Designing a nanobody against an Actinomadura DUF7674 protein

The target is a DUF7674 domain-containing protein from Actinomadura, possibly a single domain of it: MQEIGDVDALKERLWHEFPEARAGIEELERREREFFLEYGEALFVGVYDYISEIFWWEVFEPALRRGDDGLIDRCARFVEVLLGSSSELIREAVDIRVVSHLERWPVVLGFAGPRLHAKLVP

The starting binder is a nanobody of 125 residues: QVQLVESGGGSVQAGGSLRLSCVASGDTSSINVMGWFRQAPGKEREGVAALNTGSGATYYADSVKGRFTVSLDNAKNTVYLQMNSLKPEDTALYYCAADVYGAFPSLNRGSYDYWGQGTQVTVSA

Structure prediction before any mutation:
Amino acid sequence: MQEIGDVDALKERLWHEFPEARAGIEELERREREFFLEYGEALFVGVYDYISEIFWWEVFEPALRRGDDGLIDRCARFVEVLLGSSSELIREAVDIRVVSHLERWPVVLGFAGPRLHAKLVP
Amino acid sequence: QVQLVESGGGSVQAGGSLRLSCVASGDTSSINVMGWFRQAPGKEREGVAALNTGSGATYYADSVKGRFTVSLDNAKNTVYLQMNSLKPEDTALYYCAADVYGAFPSLNRGSYDYWGQGTQVTVSA
Repeated sequence: MQEIGDVDALKERLWHEFPEARAGIEELERREREFFLEYGEALFVGVYDYISEIFWWEVFEPALRRGDDGLIDRCARFVEVLLGSSSELIREAVDIRVVSHLERWPVVLGFAGPRLHAKLVP
Repeated sequence: QVQLVESGGGSVQAGGSLRLSCVASGDTSSINVMGWFRQAPGKEREGVAALNTGSGATYYADSVKGRFTVSLDNAKNTVYLQMNSLKPEDTALYYCAADVYGAFPSLNRGSYDYWGQGTQVTVSA
């Protein structure tokens, strides 16, 4: 499974693997352009923004709420990839913005790979 | 550690105005984004407005756009929410929140690390 090592790789993988995320990604990029036009400086969408705003709030949380087991499985596999990233920033962001929520969702244990399982059952 | 204290809530008639304040203390240099949230009885906490503390970039919920303005006084470590043209549906407990990791002004409560205790806003018809 190909490693995700920076924000560009993260954005590309979210776009490719989660059609559900595409509208949200486009909206964040539109806001990025608007901020530059309005304020005259670049405010770039970062790792925390993509993991929290897009992956968790637009994809994984809705999948959990409606019980979409197929999407839950894909999201848990994606978390496994993120937890294995060489980027400390990516590992930190997924831990803080995704794993922290999953204590409320015990169903995820049935989908968890080894890294996620270790976080949920220490 | 960051501590946030809201003030300025109260009761007002529809069409009125209020200005909320949120004073940040502790490790305030770590704060990248300040947000305002609200929670009406029986409802989930929802994002209202947010501001990037460095650039001043803002984002607003559609329901308050054009009526509410978020602003920052860096010298006082204070973020404000100016609320104009208030409606009964704006009645809620209003919370200030701080994001020390992300950069974009987010209306998702899960993007925020520190929270205040809330200040009540009541708008009568």

The site is mostly helical and mixes aromatic with charged side chains. The binder's CDR2 loop lies near target Arg31, Phe35 and Tyr39, while its CDR3 loop reaches target Tyr48, Asp49, Glu53, Trp57 and Arg97. Residues are numbered sequentially along each chain, without an antibody numbering scheme.

Every structure and outcome here is computed, and none rests on a binding measurement. Each round mutates the binder and compares the result with the parent sequence, meaning the best design so far.

Problem: In round 1, what does Ser111Gly do in CDR3?

Solution: It ranks about level with the parent sequence, which is kept. Ser111 hydrogen-bonds to target Ser52 and, through its backbone, to target Arg97, whereas glycine only grazes them. Those bonds seem to add little in this setting.

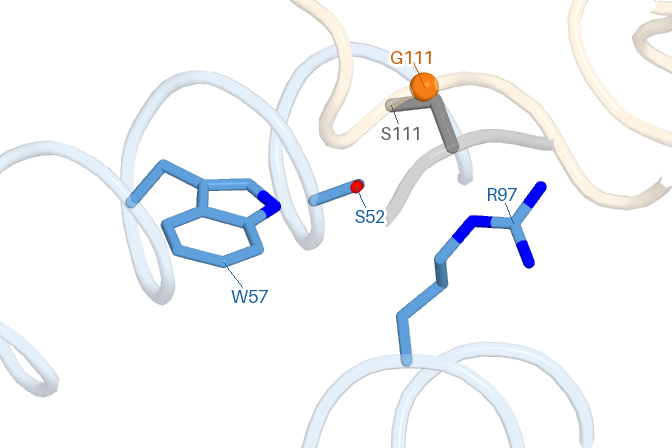
Ser111Gly near target Ser52, Trp57 and Arg97, with the old side chain gray, the new one orange and target residues blue. Here and below, any dashes link polar atoms that lie close in one sampled model; the text goes by what most predictions agree on, which may be fewer bonds.

Problem: Round 2 tries Gly102Trp in CDR3. How does it fare?

Solution: It comes out far behind in the prediction. Gly102 sits just at the edge of contact with target Tyr48 and Asp49. The mutant cannot be placed reliably on the target, which suggests there is no room for so large a ring.

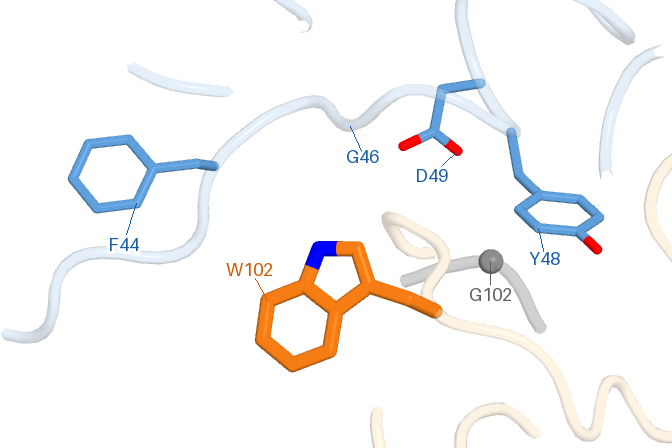
Gly102Trp beside target Phe44, Tyr48 and Asp49.

Problem: What happens when round 3 combines Ala57Leu in CDR2 with Tyr101Gly and Asn108Lys in CDR3?

Solution: The design ranks far worse. In the parent sequence, Ala57 rests against target Phe35 and Tyr39, Tyr101 lies on target Tyr48 and Ile96, and Asn108 hydrogen-bonds to target Glu53 beside Trp57. No dependable model of the new complex emerges, and the blame cannot be divided among the mutations.

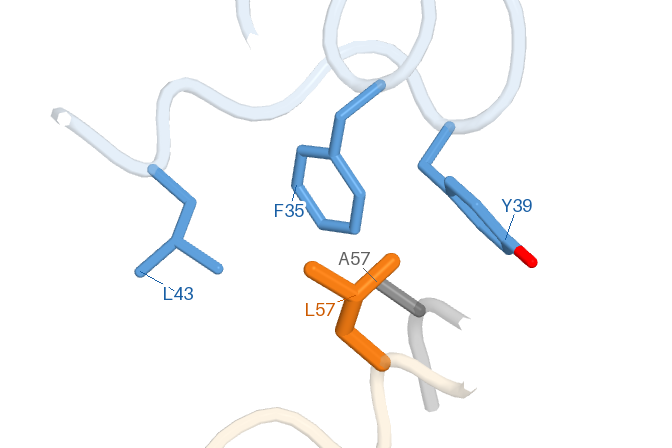
Ala57Leu with target Phe35, Tyr39 and Leu43.

Problem: How does Ser111Lys compare in round 4?

Solution: It is predicted to weaken binding greatly. The binder's placement becomes uncertain, so nothing can be said about new contacts. Since glycine is tolerated here, the likelier trouble is fitting a long, positive side chain near target Arg97, rather than losing serine's bond to target Ser52.

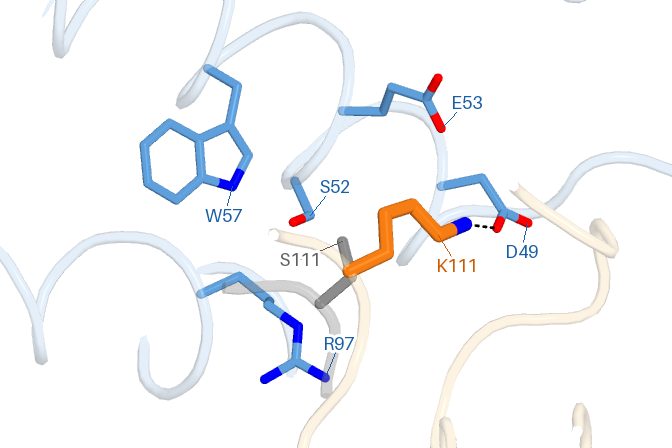
Ser111Lys among target Ser52, Glu53 and Arg97.

Problem: Round 5 makes Tyr101Phe, Ser106Asn and Gly110Lys in CDR3. What follows?

Solution: The variant scores far below the parent sequence. It removes the hydroxyl from the ring lying on target Tyr48, replaces a serine bonded to target Glu53, and adds positive charge where glycine skirts target Arg97 and His101. Any of these might matter, but the modelled complex is too uncertain to say.

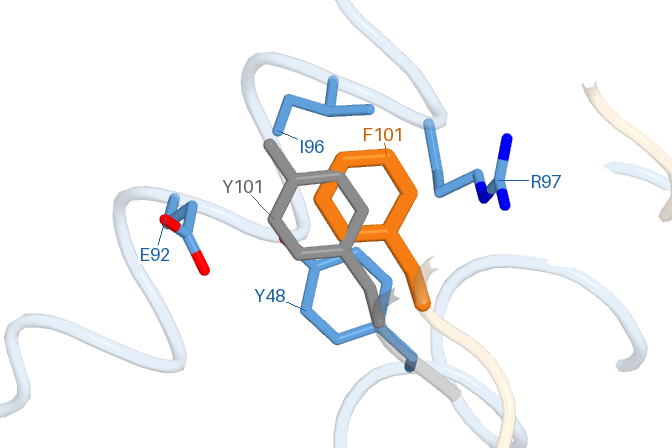
Tyr101Phe near target Tyr48, Glu92 and Ile96.

Problem: In round 6, what is the effect of Phe104Leu in CDR3?

Solution: It is predicted to strengthen binding, and the mutant becomes the parent sequence. Phenylalanine touches target Arg31, Glu32, Phe35, Leu43, Phe44, Val45 and Asp49. Leucine keeps Arg31 and Asp49, including the backbone hydrogen bond to the latter, and trades the rest for target Leu28 and Glu53.

The smaller, more flexible side chain may fit this pocket better despite its narrower reach. The gain comes even though binder Asp99 moves near the like charge of target Asp49.

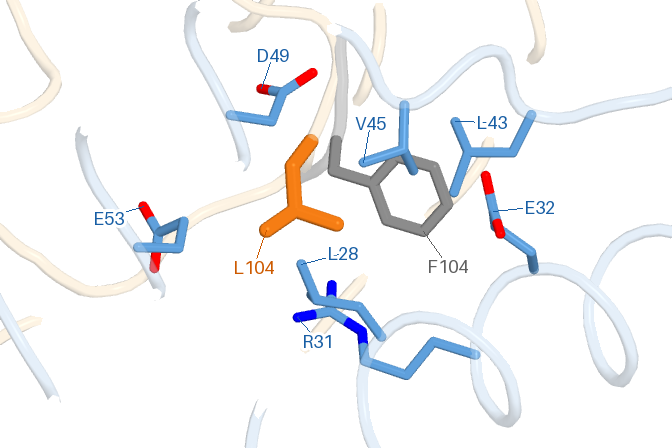
Phe104Leu among target Leu28, Arg31, Val45, Asp49 and Glu53.

Problem: What do Tyr101His, Gly102Arg and Tyr112Trp, all in CDR3, do in round 7?

Solution: Together they rank far worse. His101 of the binder keeps target Tyr48 but loses Ile96. Arg102 also meets Tyr48, while bringing its positive charge close to target Arg97, and Trp112 stays as peripheral as the tyrosine was.

Binder Ala103 loses its backbone bond to target Asp49, and binder Leu104 leaves target Leu28. New CDR2 contacts with target Tyr39 apparently cannot offset this disturbance of CDR3.

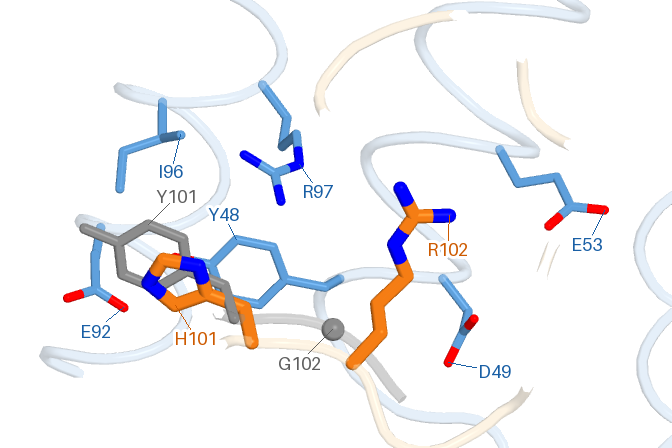
Tyr101His and Gly102Arg near target Tyr48, Asp49, Ile96 and Arg97.

Problem: Round 8 tests Asn108Phe. Where does it rank?

Solution: It falls far behind in the prediction. Phenylalanine still lies against target Trp57, but it presses on target Glu53 without the hydrogen bond that asparagine supplies. Covering a carboxylate with a nonpolar ring is probably costly.

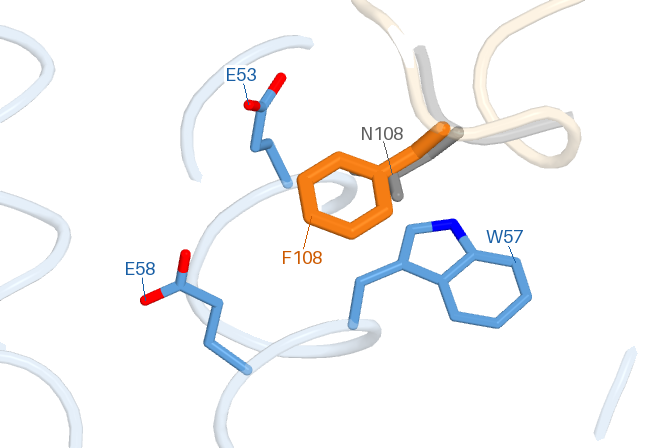
Asn108Phe beside target Glu53 and Trp57.

Problem: How do Tyr59Met in CDR2 and Pro105Ser and Ser106Gly in CDR3 fare in round 9?

Solution: This set scores far below the parent sequence. Tyr59 leans on target Arg31, the backbone of Pro105 bonds to that same arginine, and Ser106 bonds to target Glu53. The mutant has no trustworthy placement. A floppier CDR3 is one possible cause, though no mutation is tested separately.

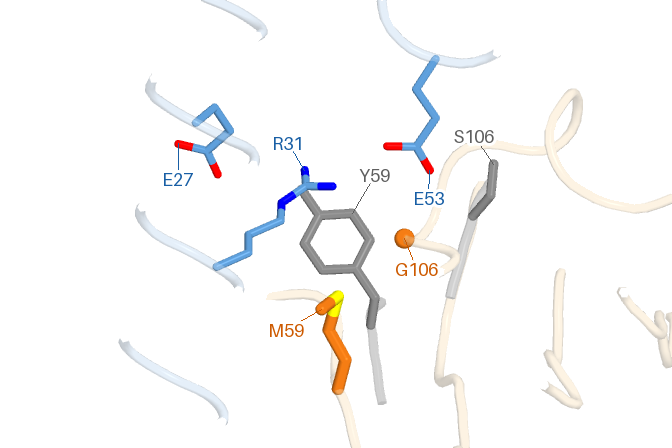
Tyr59Met and Ser106Gly with target Glu27, Arg31 and Glu53.

Problem: What does Asn52Arg in CDR2 bring in round 10?

Solution: It is predicted to weaken binding. Asparagine scarcely reaches target Leu43, whereas arginine lies against it and hydrogen-bonds to its backbone. Binder Glu44, in the framework, also gains a salt bridge to target Arg65. These contacts look favorable and do not explain the loss.

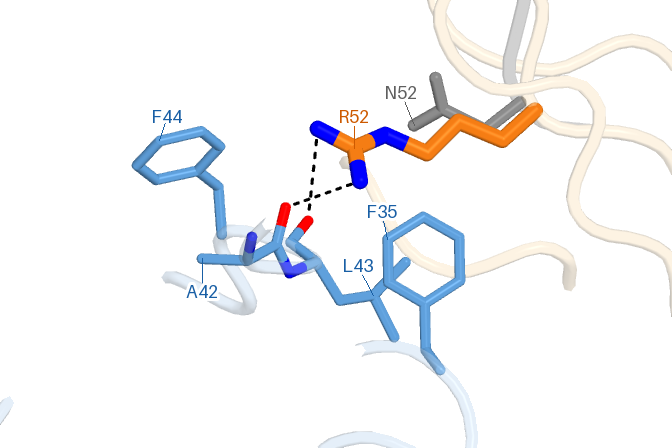
Asn52Arg near target Phe35, Leu43 and Phe44.

Problem: Round 11 joins Val33Ile in CDR1 with Asn108His and Ser111Asn. What is the result?

Solution: The design comes out ahead in the prediction, and all three mutations pass into the parent sequence. Neither valine nor isoleucine at 33 makes lasting contact with the target. His108 stays against target Trp57 but lacks the bond to Glu53.

Asn111 keeps the bonds that serine now makes to target Ser52, Glu53 and Arg97, and adds one to Trp57. Binder Asp99 is also no longer close to target Asp49. Extra bonding and less repulsion may both help, but no single mutation can be credited.

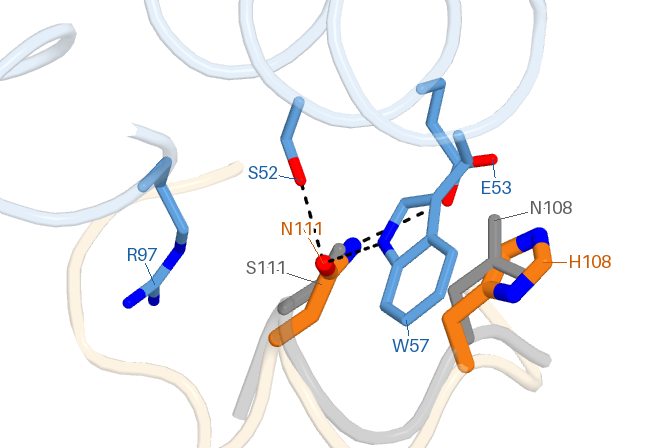
Ser111Asn and Asn108His with target Ser52, Glu53, Trp57 and Arg97.

Problem: In round 12, what comes of Gly102Thr, Leu104Val and His108Asn?

Solution: They rank far worse. Thr102 presses against target Tyr48 and Asp49. Val104 keeps target Leu28 and Asp49 and picks up Val45, but loses Arg31 and Glu53, while Asn108 regains its bond to Glu53. Crowding at 102 or too short a side chain at 104 could outweigh that bond.

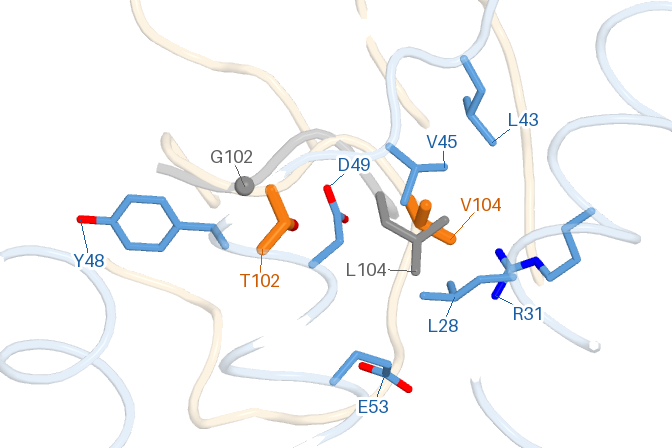
Leu104Val and Gly102Thr among target Leu28, Arg31, Val45, Tyr48 and Asp49.

Problem: How does Gly110Asp perform in round 13?

Solution: It is predicted to weaken binding sharply. Glycine only brushes the target, while aspartate settles against target Trp57 and His101 and forms a salt bridge with target Arg104. The contacts alone do not account for the result; the loop may be strained in this sequence.

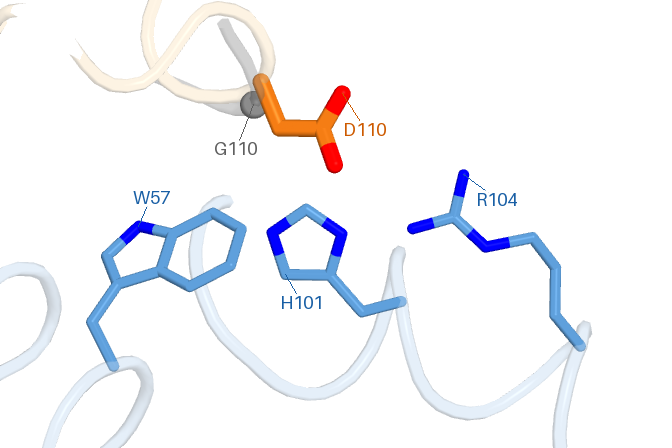
Gly110Asp with target Trp57, His101 and Arg104.

Problem: Round 14 brings together Ala57Gly, Gly110Pro and Asn111Pro. How do they compare?

Solution: The variant lands far behind in the prediction. Gly57 gives up alanine's close contact with target Phe35 and Leu43. Pro110 gains contact with target Trp57 and His101, but Pro111, though still holding target Arg97, cannot make the hydrogen bonds to Ser52, Glu53 and Trp57. Adjacent prolines may also constrain the loop too much.

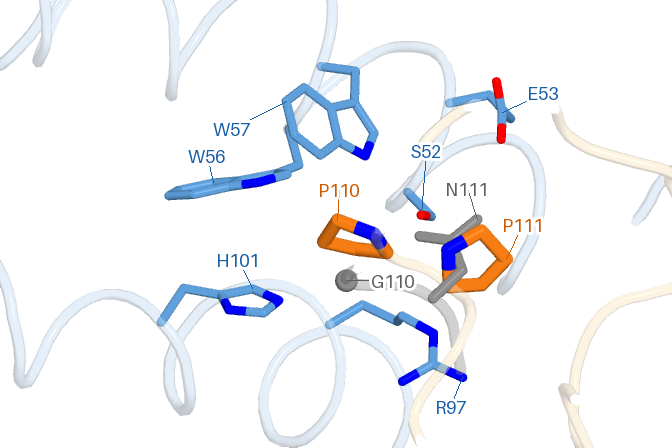
Asn111Pro and Gly110Pro near target Ser52, Glu53, Trp57, Arg97 and His101.

Problem: What is the outcome of Tyr59Arg, His108Glu and, in CDR3, Asp113Gly in round 15?

Solution: The design scores far below the parent sequence. Arg59 puts a like charge beside target Arg31, where tyrosine fitted snugly. Glu108 keeps contact with target Trp57, but Gly113 forfeits the salt bridge to target Arg97. Binder Leu104 also slips from target Arg31 and Glu53 toward Leu43. Poorer charge matching is a plausible contributor.

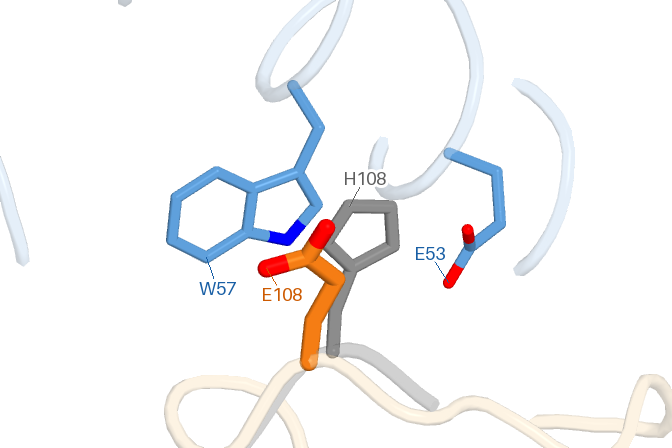
His108Glu beside target Glu53 and Trp57.

Problem: Round 16 introduces Tyr59Phe, Tyr101Arg and Gly102Ala. What happens?

Solution: The combination ranks worse. Phe59 preserves the contact with target Arg31, and Ala102 makes as little contact as glycine. Arg101 hydrogen-bonds to target Tyr48 and forms a salt bridge with Glu92, but it loses Ile96 and approaches the positive Arg97. That exchange may be unfavorable, although it is not isolated.

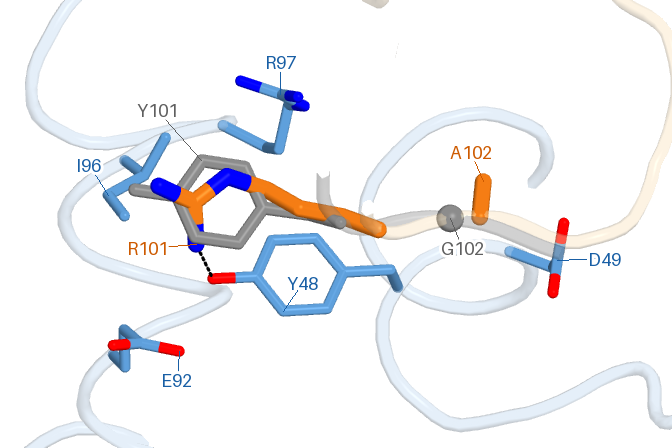
Tyr101Arg and Gly102Ala with target Tyr48, Glu92, Ile96 and Arg97.

Problem: In round 17, how do Ser55Arg in CDR2, Tyr101Val and Gly102Gln fare?

Solution: They are predicted to weaken binding substantially. Arg55 extends serine's contact with target Phe35 to Leu43 and Phe44, with a salt bridge to Glu41 and a bond to the Ala42 backbone. Gln102 lies against target Tyr48 and Asp49 and bonds to Ser52 and Glu53.

However, Val101 misses target Ile96, and binder Leu104 loses side-chain contact with target Asp49 and Glu53. The new contacts seem to come at the expense of CDR3's existing fit.

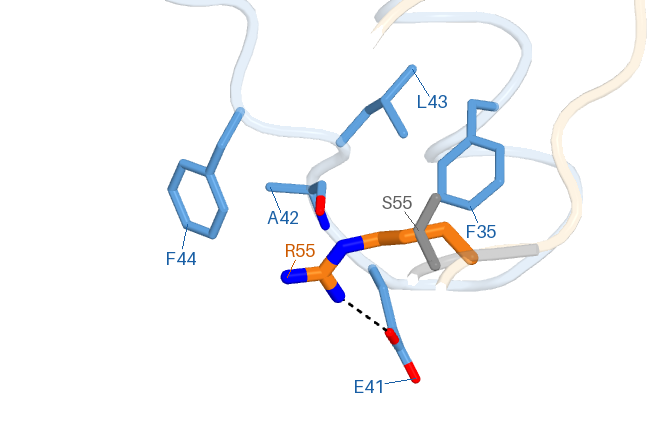
Ser55Arg near target Phe35, Glu41, Ala42, Leu43 and Phe44.

Problem: What do Ala103Ser, Gly110Asp and Asn111Ser do together in CDR3 in round 18?

Solution: They score above the parent sequence and are carried forward. Ser103 keeps the backbone bond to target Asp49 and adds a hydrogen bond to the backbone of target Phe44. Asp110 again meets target Trp57, His101 and Arg104, and now also hydrogen-bonds to Trp56 and, through its backbone, to His101.

Ser111 gives up the bond to target Trp57, while binder His108 gains bonds to both Trp57 and Glu53. Binder Glu44 pairs with target Arg65. Because Gly110Asp alone ranks far worse, its effect appears to depend on the accompanying mutations. Perhaps the smaller residue at 111 lets the loop settle.

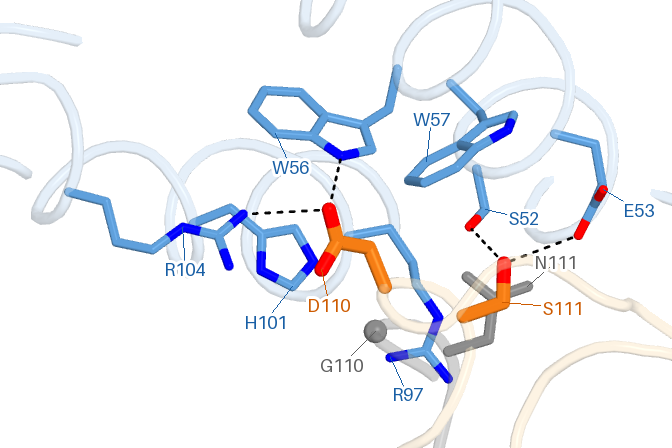
Gly110Asp and Asn111Ser among target Ser52, Glu53, Trp56, Trp57, His101 and Arg104.

The best design overall comes from round 18 and carries Val33Ile, Ala103Ser, Phe104Leu, Asn108His and Gly110Asp, with serine restored at 111. It ranks far better than the start, and its interface is predicted with confidence.

Its sequence is: QVQLVESGGGSVQAGGSLRLSCVASGDTSSINIMGWFRQAPGKEREGVAALNTGSGATYYADSVKGRFTVSLDNAKNTVYLQMNSLKPEDTALYYCAADVYGSLPSLHRDSYDYWGQGTQVTVSA

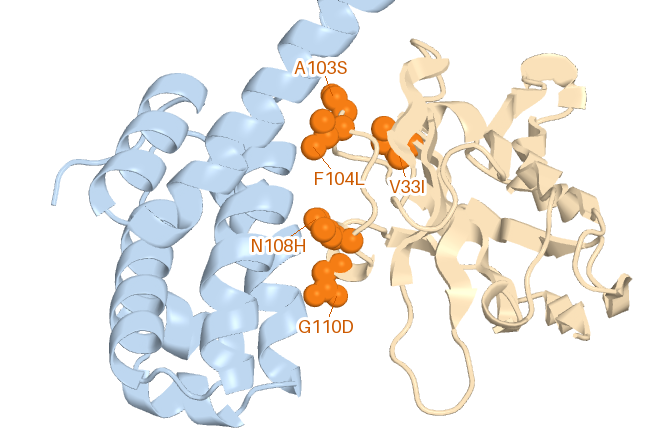
The whole final complex, with the target pale blue, the binder pale orange and side chains that differ from the start as orange spheres.

The predictions favor an interface carried mainly by CDR3. Leucine at binder position 104, between target Leu28, Arg31 and Asp49, is the only gain traced to a single mutation. Tyr101 covers target Tyr48 and Ile96, and Gly102 beside it is best left alone, although most replacements at these two positions are tested only in groups.

Around target Ser52, Glu53 and Trp57, the favored side chains are compact and able to hydrogen-bond: serine at 106, histidine at 108, and serine or asparagine at 111. Binder Asp99 and Asp113 pair with target Arg97. Asp110 pairs with target Arg104 but is favored only in the design that also has Ser103 and Ser111. In CDR2, Ser55 and Ala57 rest on target Phe35, and Tyr59 on target Arg31.

The predictions argue against bulk at 102, a nonpolar ring at 108, arginine at 52 and positive charges near target Arg97 or Arg31. They also warn against judging by added contacts, since several variants gain hydrogen bonds or salt bridges and still rank worse.